User: My target is a four helix bundle protein from Flavobacteriaceae.

Target sequence: MSLVTDIYKEVKIFPSDELYALTSQIKRSATSIPSNIAEGYGREGTKDYLRFLNIALSSLFELQTQIEIAHNLKFLKEENFNKLYENTREIERMFTSFIKKINV

Starting minibinder: DAKEELKDFYRRVKNYAKNHGKSPGFKEYLEKAAKETEELEEKYGDESEEVAFALWALKNYVERLLLDQQ

Folding the sequences together gives this model.
Amino acid sequence: MSLVTDIYKEVKIFPSDELYALTSQIKRSATSIPSNIAEGYGREGTKDYLRFLNIALSSLFELQTQIEIAHNLKFLKEENFNKLYENTREIERMFTSFIKKINV
Amino acid sequence: DAKEELKDFYRRVKNYAKNHGKSPGFKEYLEKAAKETEELEEKYGDESEEVAFALWALKNYVERLLLDQQ
């Protein structure tokens, strides 16, 4: 389950004029997810932990939108888009379940 | 315990990246860090969903840093 590696591989073939636009946005969103999970895990309080998890979840939603845009612009083949998007949905389900469990 | 080891690992890598991220040895450091994530996953990967999720995050964090090197 290597979301970041898969994202970096897929954006590598995007048009070079997207380097500082869609490509950089997708990379930022994809890397924000693990960074905020790790940062939250290191926090003492449940409230701080949840804050970082919600930031990571927001980044996941941004990523989903950005890969949909990439797909609509024909930068992603249908098969690759479906695999990436399903991976993000699996991660989203983990977040939702986990946040509910902590938020009790 | 797993939580303290994972917190310590993240803190060490984050601080090294901040302080030495432009040094010639950074890529080699990250390669060793990536191996350490595999060792941590082997040791703690089945402990809980929370630990598995945190290990997933640490693994992807280190991979991101390596990808930024090339």
């Amino acid at each position: 389950m290597s979301l970041v590696t898969d994202i970096y591989k897929e954006v590598k073939i995007f048009p070079s004029d997207e380097l500082y636009a869609l490509t950089s946005q997708i990379k930022r969103s994809a890397t924000s997810i693990p960074s905020n999970i790790a940062e939250g895990y290191g926090r003492e309080g449940t409230k701080d932990y949840l804050r970082f998890l919600n930031i990571a979840l927001s980044s996941l939603f941004e990523l989903q939108t950005q890969i949909e845009i990439a797909h609509n612009l024909k930068f992603l083949k249908e098969e690759n888009f479906n695999k990436l998007y399903e991976n993000t949905r699996e991660i989203e389900r983990m977040f939702t379940s986990f946040i509910k469990k902590i938020n009790v | 315990d797993a939580k303290e080891e994972l917190k310590d690992f993240y803190r060490r890598v984050k601080n090294y990246a901040k302080n030495h991220g432009k040094s010639p040895g950074f890529k080699e450091y990250l390669e060793k860090a990536a191996k350490e994530t595999e060792e941590l996953e082997e040791k703690y990967g089945d402990e809980s969903e929370e630990v598995a999720f945190a290990l997933w995050a640490l693994k992807n964090y280190v991979e991101r840093l390596l990808l930024d090197q090339q």

How does the binder sit?

Reply: Its helix 3 lies across a largely hydrophobic target surface including V4, P34, I37 and F98, while helix 1 meets target A38, E39, Y41 and G42. Every structure and effect here is predicted, with no binding measurements involved.

User: The first trial is K7Q/E63Y/L67K. K7 touches target Y41 and G42, E63 hydrogen-bonds to target S2 and T5, and L67 rests against target V4 and Y8. What happens?

Reply: This is expected to reduce affinity greatly. No reliable pose emerges, so contacts cannot explain why. The start remains the working design, replaced only when a trial improves on it.

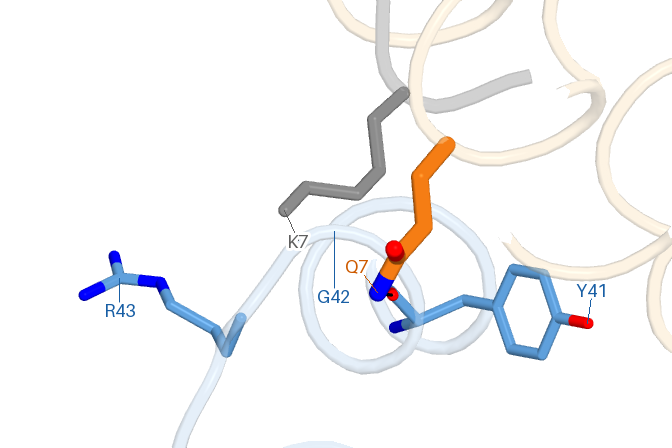
K7Q is shown near target Y41, G42 and R43, with the old side chain gray, the new orange and the target blue. Throughout, dashed lines are the polar contacts of just the one model drawn; some don't hold up in repeat predictions, and the text doesn't count them.

User: And Y10Q/E49K/R64K? Y10 covers target A38 and hydrogen-bonds to target E39, E49 grazes target K101, and R64 meets target V4 and T31.

Reply: The combination is expected to reduce affinity. Q10 keeps only target A38, K64 only target T31, and K49 has no lasting partner. Thinner packing may be responsible.

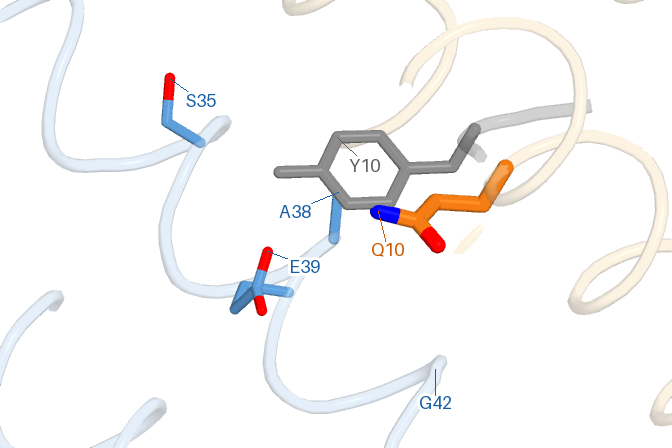
Y10Q appears beside target A38 and E39.

User: What about K3H, where the lysine leans on target Y41?

Reply: Reduced affinity is expected. H3 adds a hydrogen bond to that tyrosine, but binder K7, E50 and A57 each lose a packing contact, which may outweigh it.

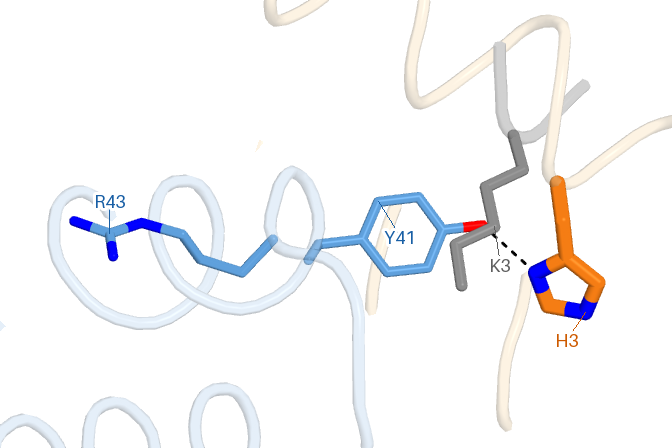
K3H is drawn with target Y41 and R43.

User: N60 hydrogen-bonds to the backbone of target L3 and V4 and touches target V4 and P34. What does N60Q do?

Reply: It is expected to enhance affinity and joins the working design. Q60 keeps those contacts and adds target S2, although binder Y61 leaves target S35. The extra methylene probably lets the amide fit the target's N-terminus more comfortably.

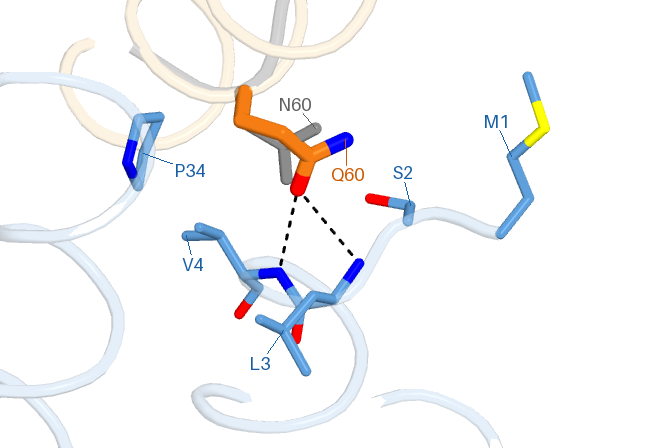
N60Q faces target S2, L3, V4 and P34.

User: How about Y10R, replacing the ring against target A38 and E39?

Reply: A large reduction in affinity is expected. R10 touches both residues and even forms a salt bridge with target E39, so the contacts offer no clear explanation. Perhaps a rigid ring covers this patch better than a flexible, charged chain.

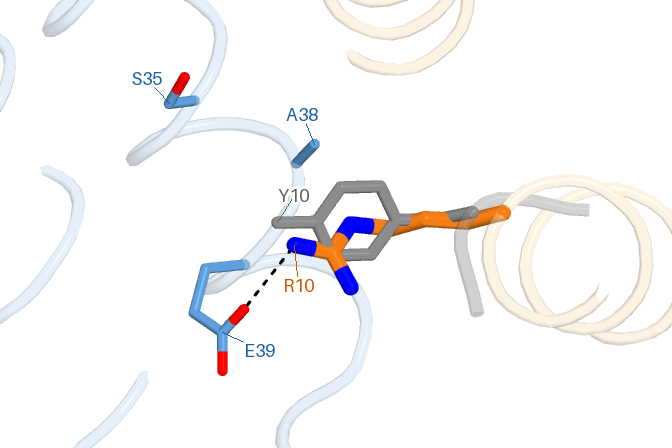
Y10R is shown with target S35, A38 and E39.

User: Next is N15D/W56F/R64Y. N15 has no stable contact, W56 nestles among target L3, I33, I37 and I91, and R64 meets target V4 and T31.

Reply: These mutations are expected to reduce affinity sharply. F56 reaches only target M1 and I91, Y64 meets target Y8 and T31, and D15 stays unengaged. Hydrogen bonds to target S2 and Y8 disappear. The smaller ring at 56 may underfill its site, though its effect is not isolated.

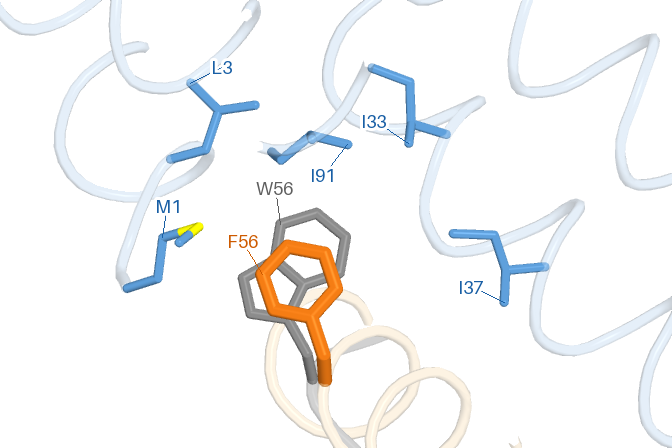
W56F appears among target M1, L3, I33, I37 and I91.

User: What of E49D/E63R/R64K? E49 now touches target F98, E63 bonds to target S2 and T5, and R64 still meets target V4 and T31.

Reply: Affinity is expected to be greatly reduced. D49 and R63 only brush the former partners, and K64 loses target V4. Losing the carboxylate at 63, a good acceptor for hydroxyl groups, plausibly contributes.

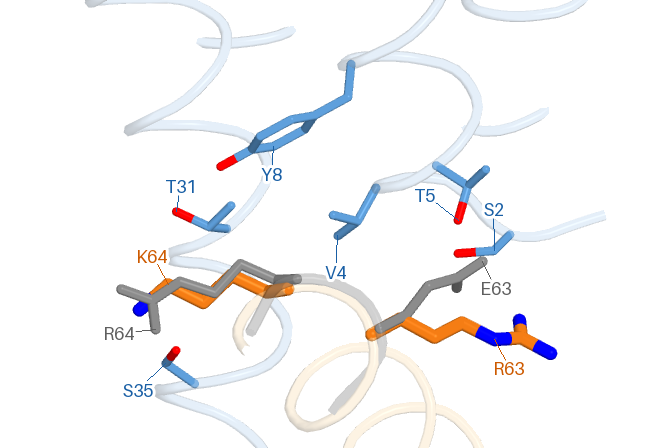
R64K and E63R are drawn near target S2, V4, T5 and T31.

User: And V51I/F53L/A57W? V51 skims target Y41, F53 contacts target I37, M94, F95 and F98, and A57 abuts target P34 and I37.

Reply: This trial is expected to reduce affinity severely, and it yields no dependable pose. Tryptophan may be too bulky for the alanine's space, but that is an inference.

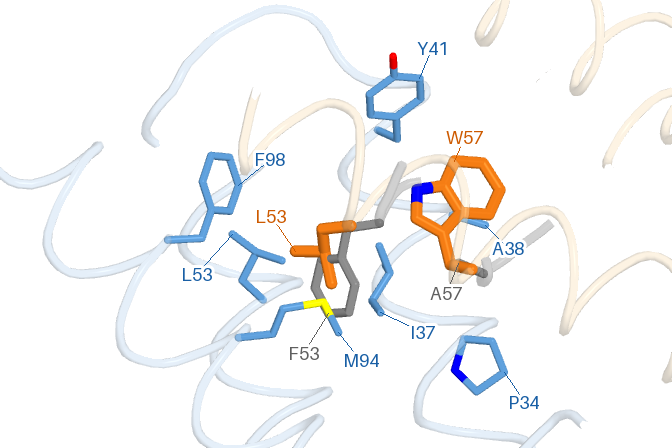
F53L and A57W are shown with target P34, I37, M94 and F98.

User: What if the pair is F53L/A54Q? F53 sits as before, and A54 touches target Y41.

Reply: Enhanced affinity is expected, and both mutations carry forward. L53 keeps the phenylalanine's partners. Q54 lies against target I37 and Y41 and hydrogen-bonds to target Y49 and the I37 backbone. Those bonds may help, though neither mutation is tested alone.

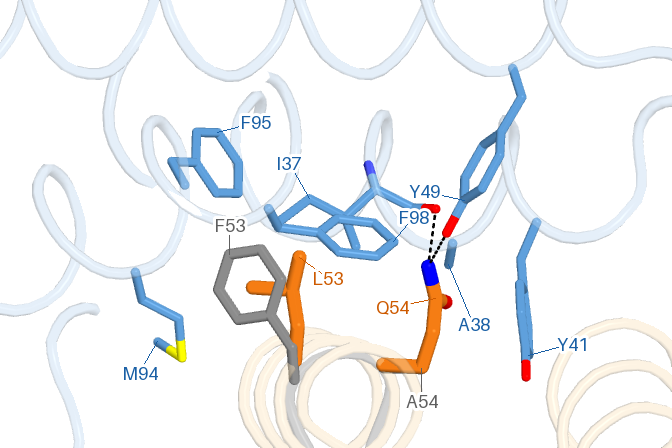
F53L and A54Q face target I37, Y41, Y49 and F98.

User: Consider L6V/Q60I/E63R. L6 touches target Y41, Q60 bonds to target S2 and the L3 and V4 backbone, and E63 to target S2 and T5.

Reply: Together they are expected to reduce affinity greatly. The binder's placement becomes uncertain. Isoleucine cannot make the amide's hydrogen bonds, which is one possible cause.

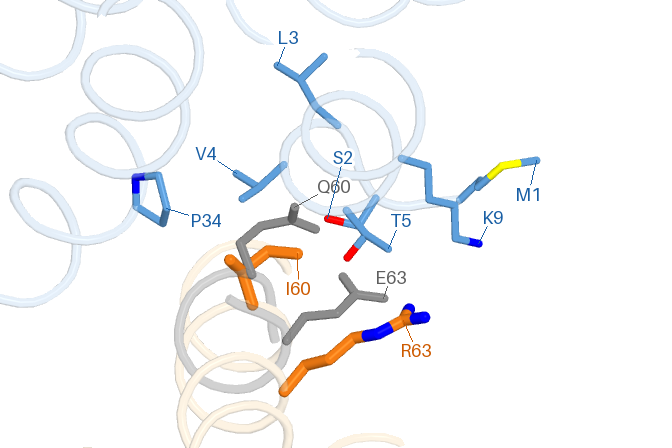
Q60I and E63R appear beside target S2, L3, V4 and T5.

User: And Q60V alone, replacing that same hydrogen-bonding amide?

Reply: A steep reduction in affinity is expected. V60 still touches target V4 and P34 but makes no hydrogen bonds to the target, and binder Q54 loses target I37. Packing alone seems insufficient where the target exposes polar backbone.

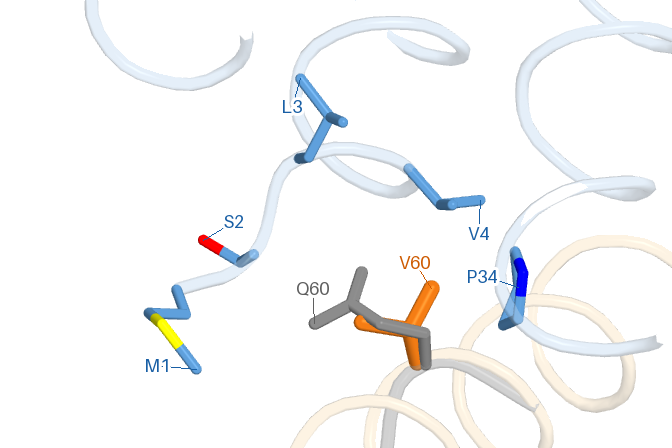
Q60V is drawn with target S2, L3, V4 and P34.

User: What about K14R/E50L/Q60N? K14 forms a salt bridge with target E39, E50 touches target Y41 and F98 and bonds to target Y49, and Q60 holds the target's N-terminus.

Reply: This set is expected to reduce affinity strongly. R14 and N60 preserve their contacts, but L50 loses its hydrogen bond, and binder Q54 loses its bonds to target I37 and Y49. Those losses may matter, as may returning to the shorter amide at 60.

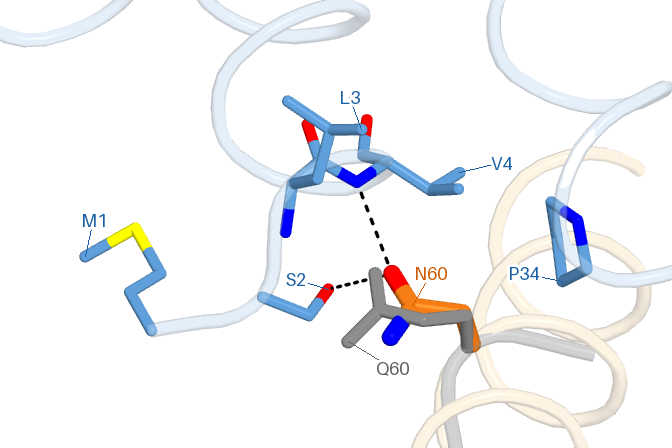
Q60N is shown near target S2, L3, V4 and P34.

User: How does Y10F/E50A/R64G fare? Y10 bonds to target E39, E50 contacts target Y41, Y49 and F98, and R64 meets target V4 and T31.

Reply: It is expected to enhance affinity, so all three enter the working design. F10 covers target A38 and E39 without the hydrogen bond, A50 keeps target F98, and G64 hardly reaches the target. Binder E49, Q54 and D68 gain packing against target F98, A38 and Y8 respectively, while other contacts vanish. The contacts leave the gain unexplained, though immobilizing fewer long, charged side chains could help.

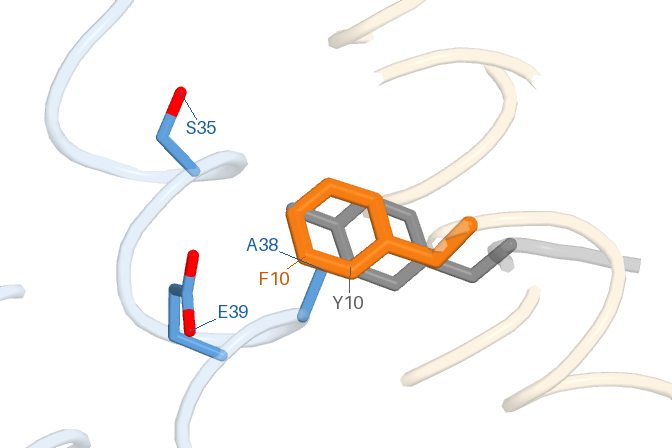
Y10F appears with target S35, A38 and E39.

User: Then F10Y/A17K? F10 lies over target A38 and E39, while A17 has no regular partner.

Reply: Predicted affinity is essentially unchanged, and the working design stays. Y10 regains the bond to target E39 and K17 remains unengaged, suggesting that the hydroxyl adds little.

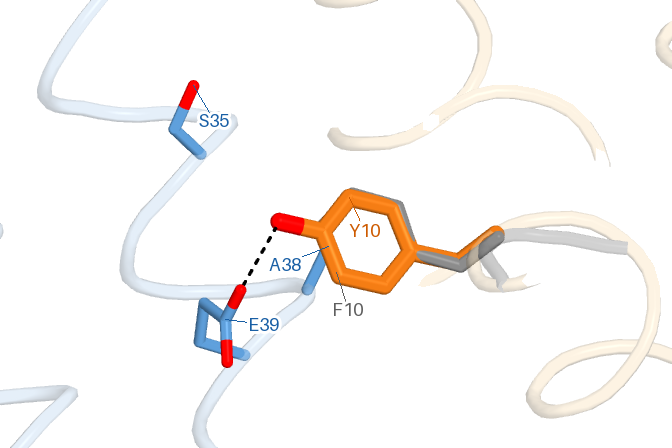
F10Y is drawn beside target S35, A38 and E39.

User: And F10D, on that same patch of target A38 and E39?

Reply: That mutation is expected to reduce affinity. D10 keeps target A38 but puts a negative charge near target E39. Repulsion and the missing ring probably outweigh new hydrogen bonds elsewhere.

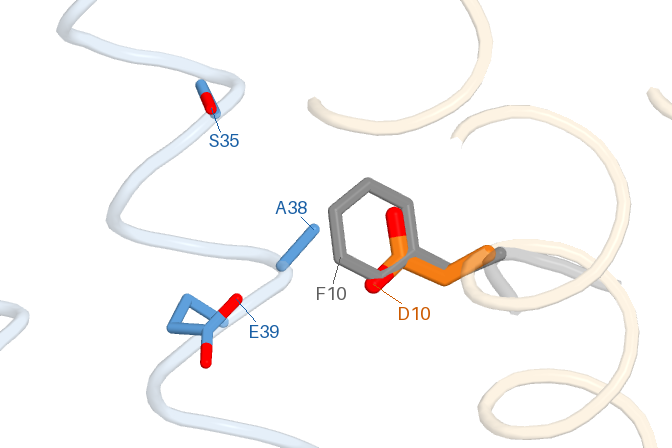
F10D faces target S35, A38 and E39.

User: What does K3W/W56I/G64L do? K3 touches target Y41, W56 rests on target I33 and I37, and G64 grazes target V4 and Y8.

Reply: Greatly reduced affinity is expected. Without a trustworthy pose the cause is unclear, though losing the broad ring at 56 may contribute.

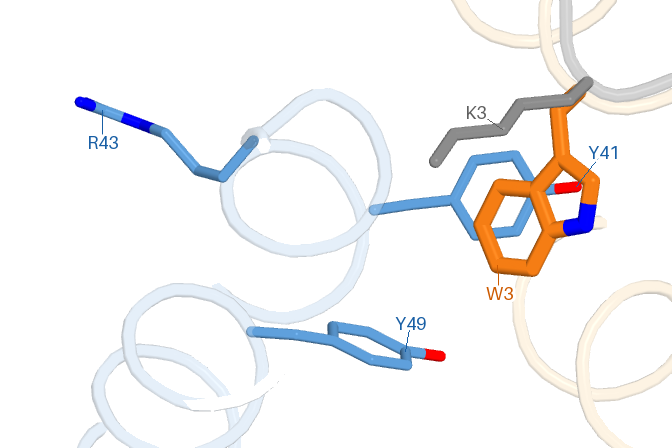
K3W, overlaid on the working design's pose, is shown with target Y41, R43 and Y49.

User: Which design comes out best overall?

Reply: The one carrying Y10F/E50A/F53L/A54Q/N60Q/R64G: DAKEELKDFFRRVKNYAKNHGKSPGFKEYLEKAAKETEELEEKYGDESEAVALQLWALKQYVEGLLLDQQ

Its interface is modelled with confidence, and these mutations together are expected to enhance affinity greatly over the start.

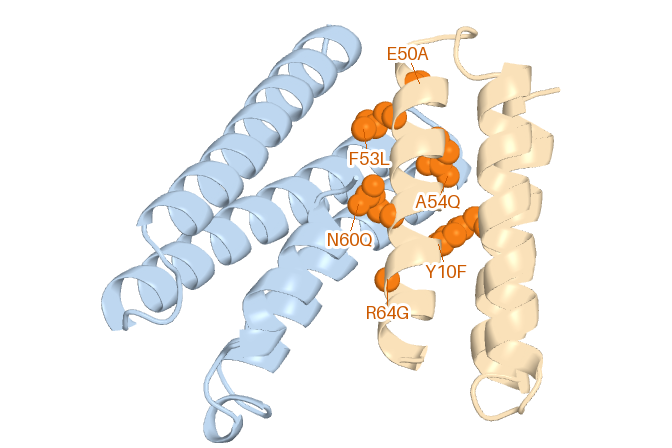
The final complex shows the target in pale blue and the binder in pale orange, with mutated side chains as orange spheres.

User: What does this target want from a binder?

Reply: The predictions most clearly favor glutamine at binder position 60, bonding to the target's N-terminal backbone, and an aromatic ring at 10, over target A38 and E39. Between them, binder L53, W56 and a small A57 cover the hydrophobic surface around target I37, with Q54 against target A38 and Y41. At the edges, binder K3 and L6 meet target Y41, K14 pairs with target E39, and E63, L67 and D68 engage the target's first helix. Small residues suffice at 50 and 64.

The predictions disfavor valine or asparagine at 60, arginine or aspartate at 10, and histidine at 3. Replacing binder W56 or E63, or enlarging A57, also looks risky, though that evidence comes only from combined mutations.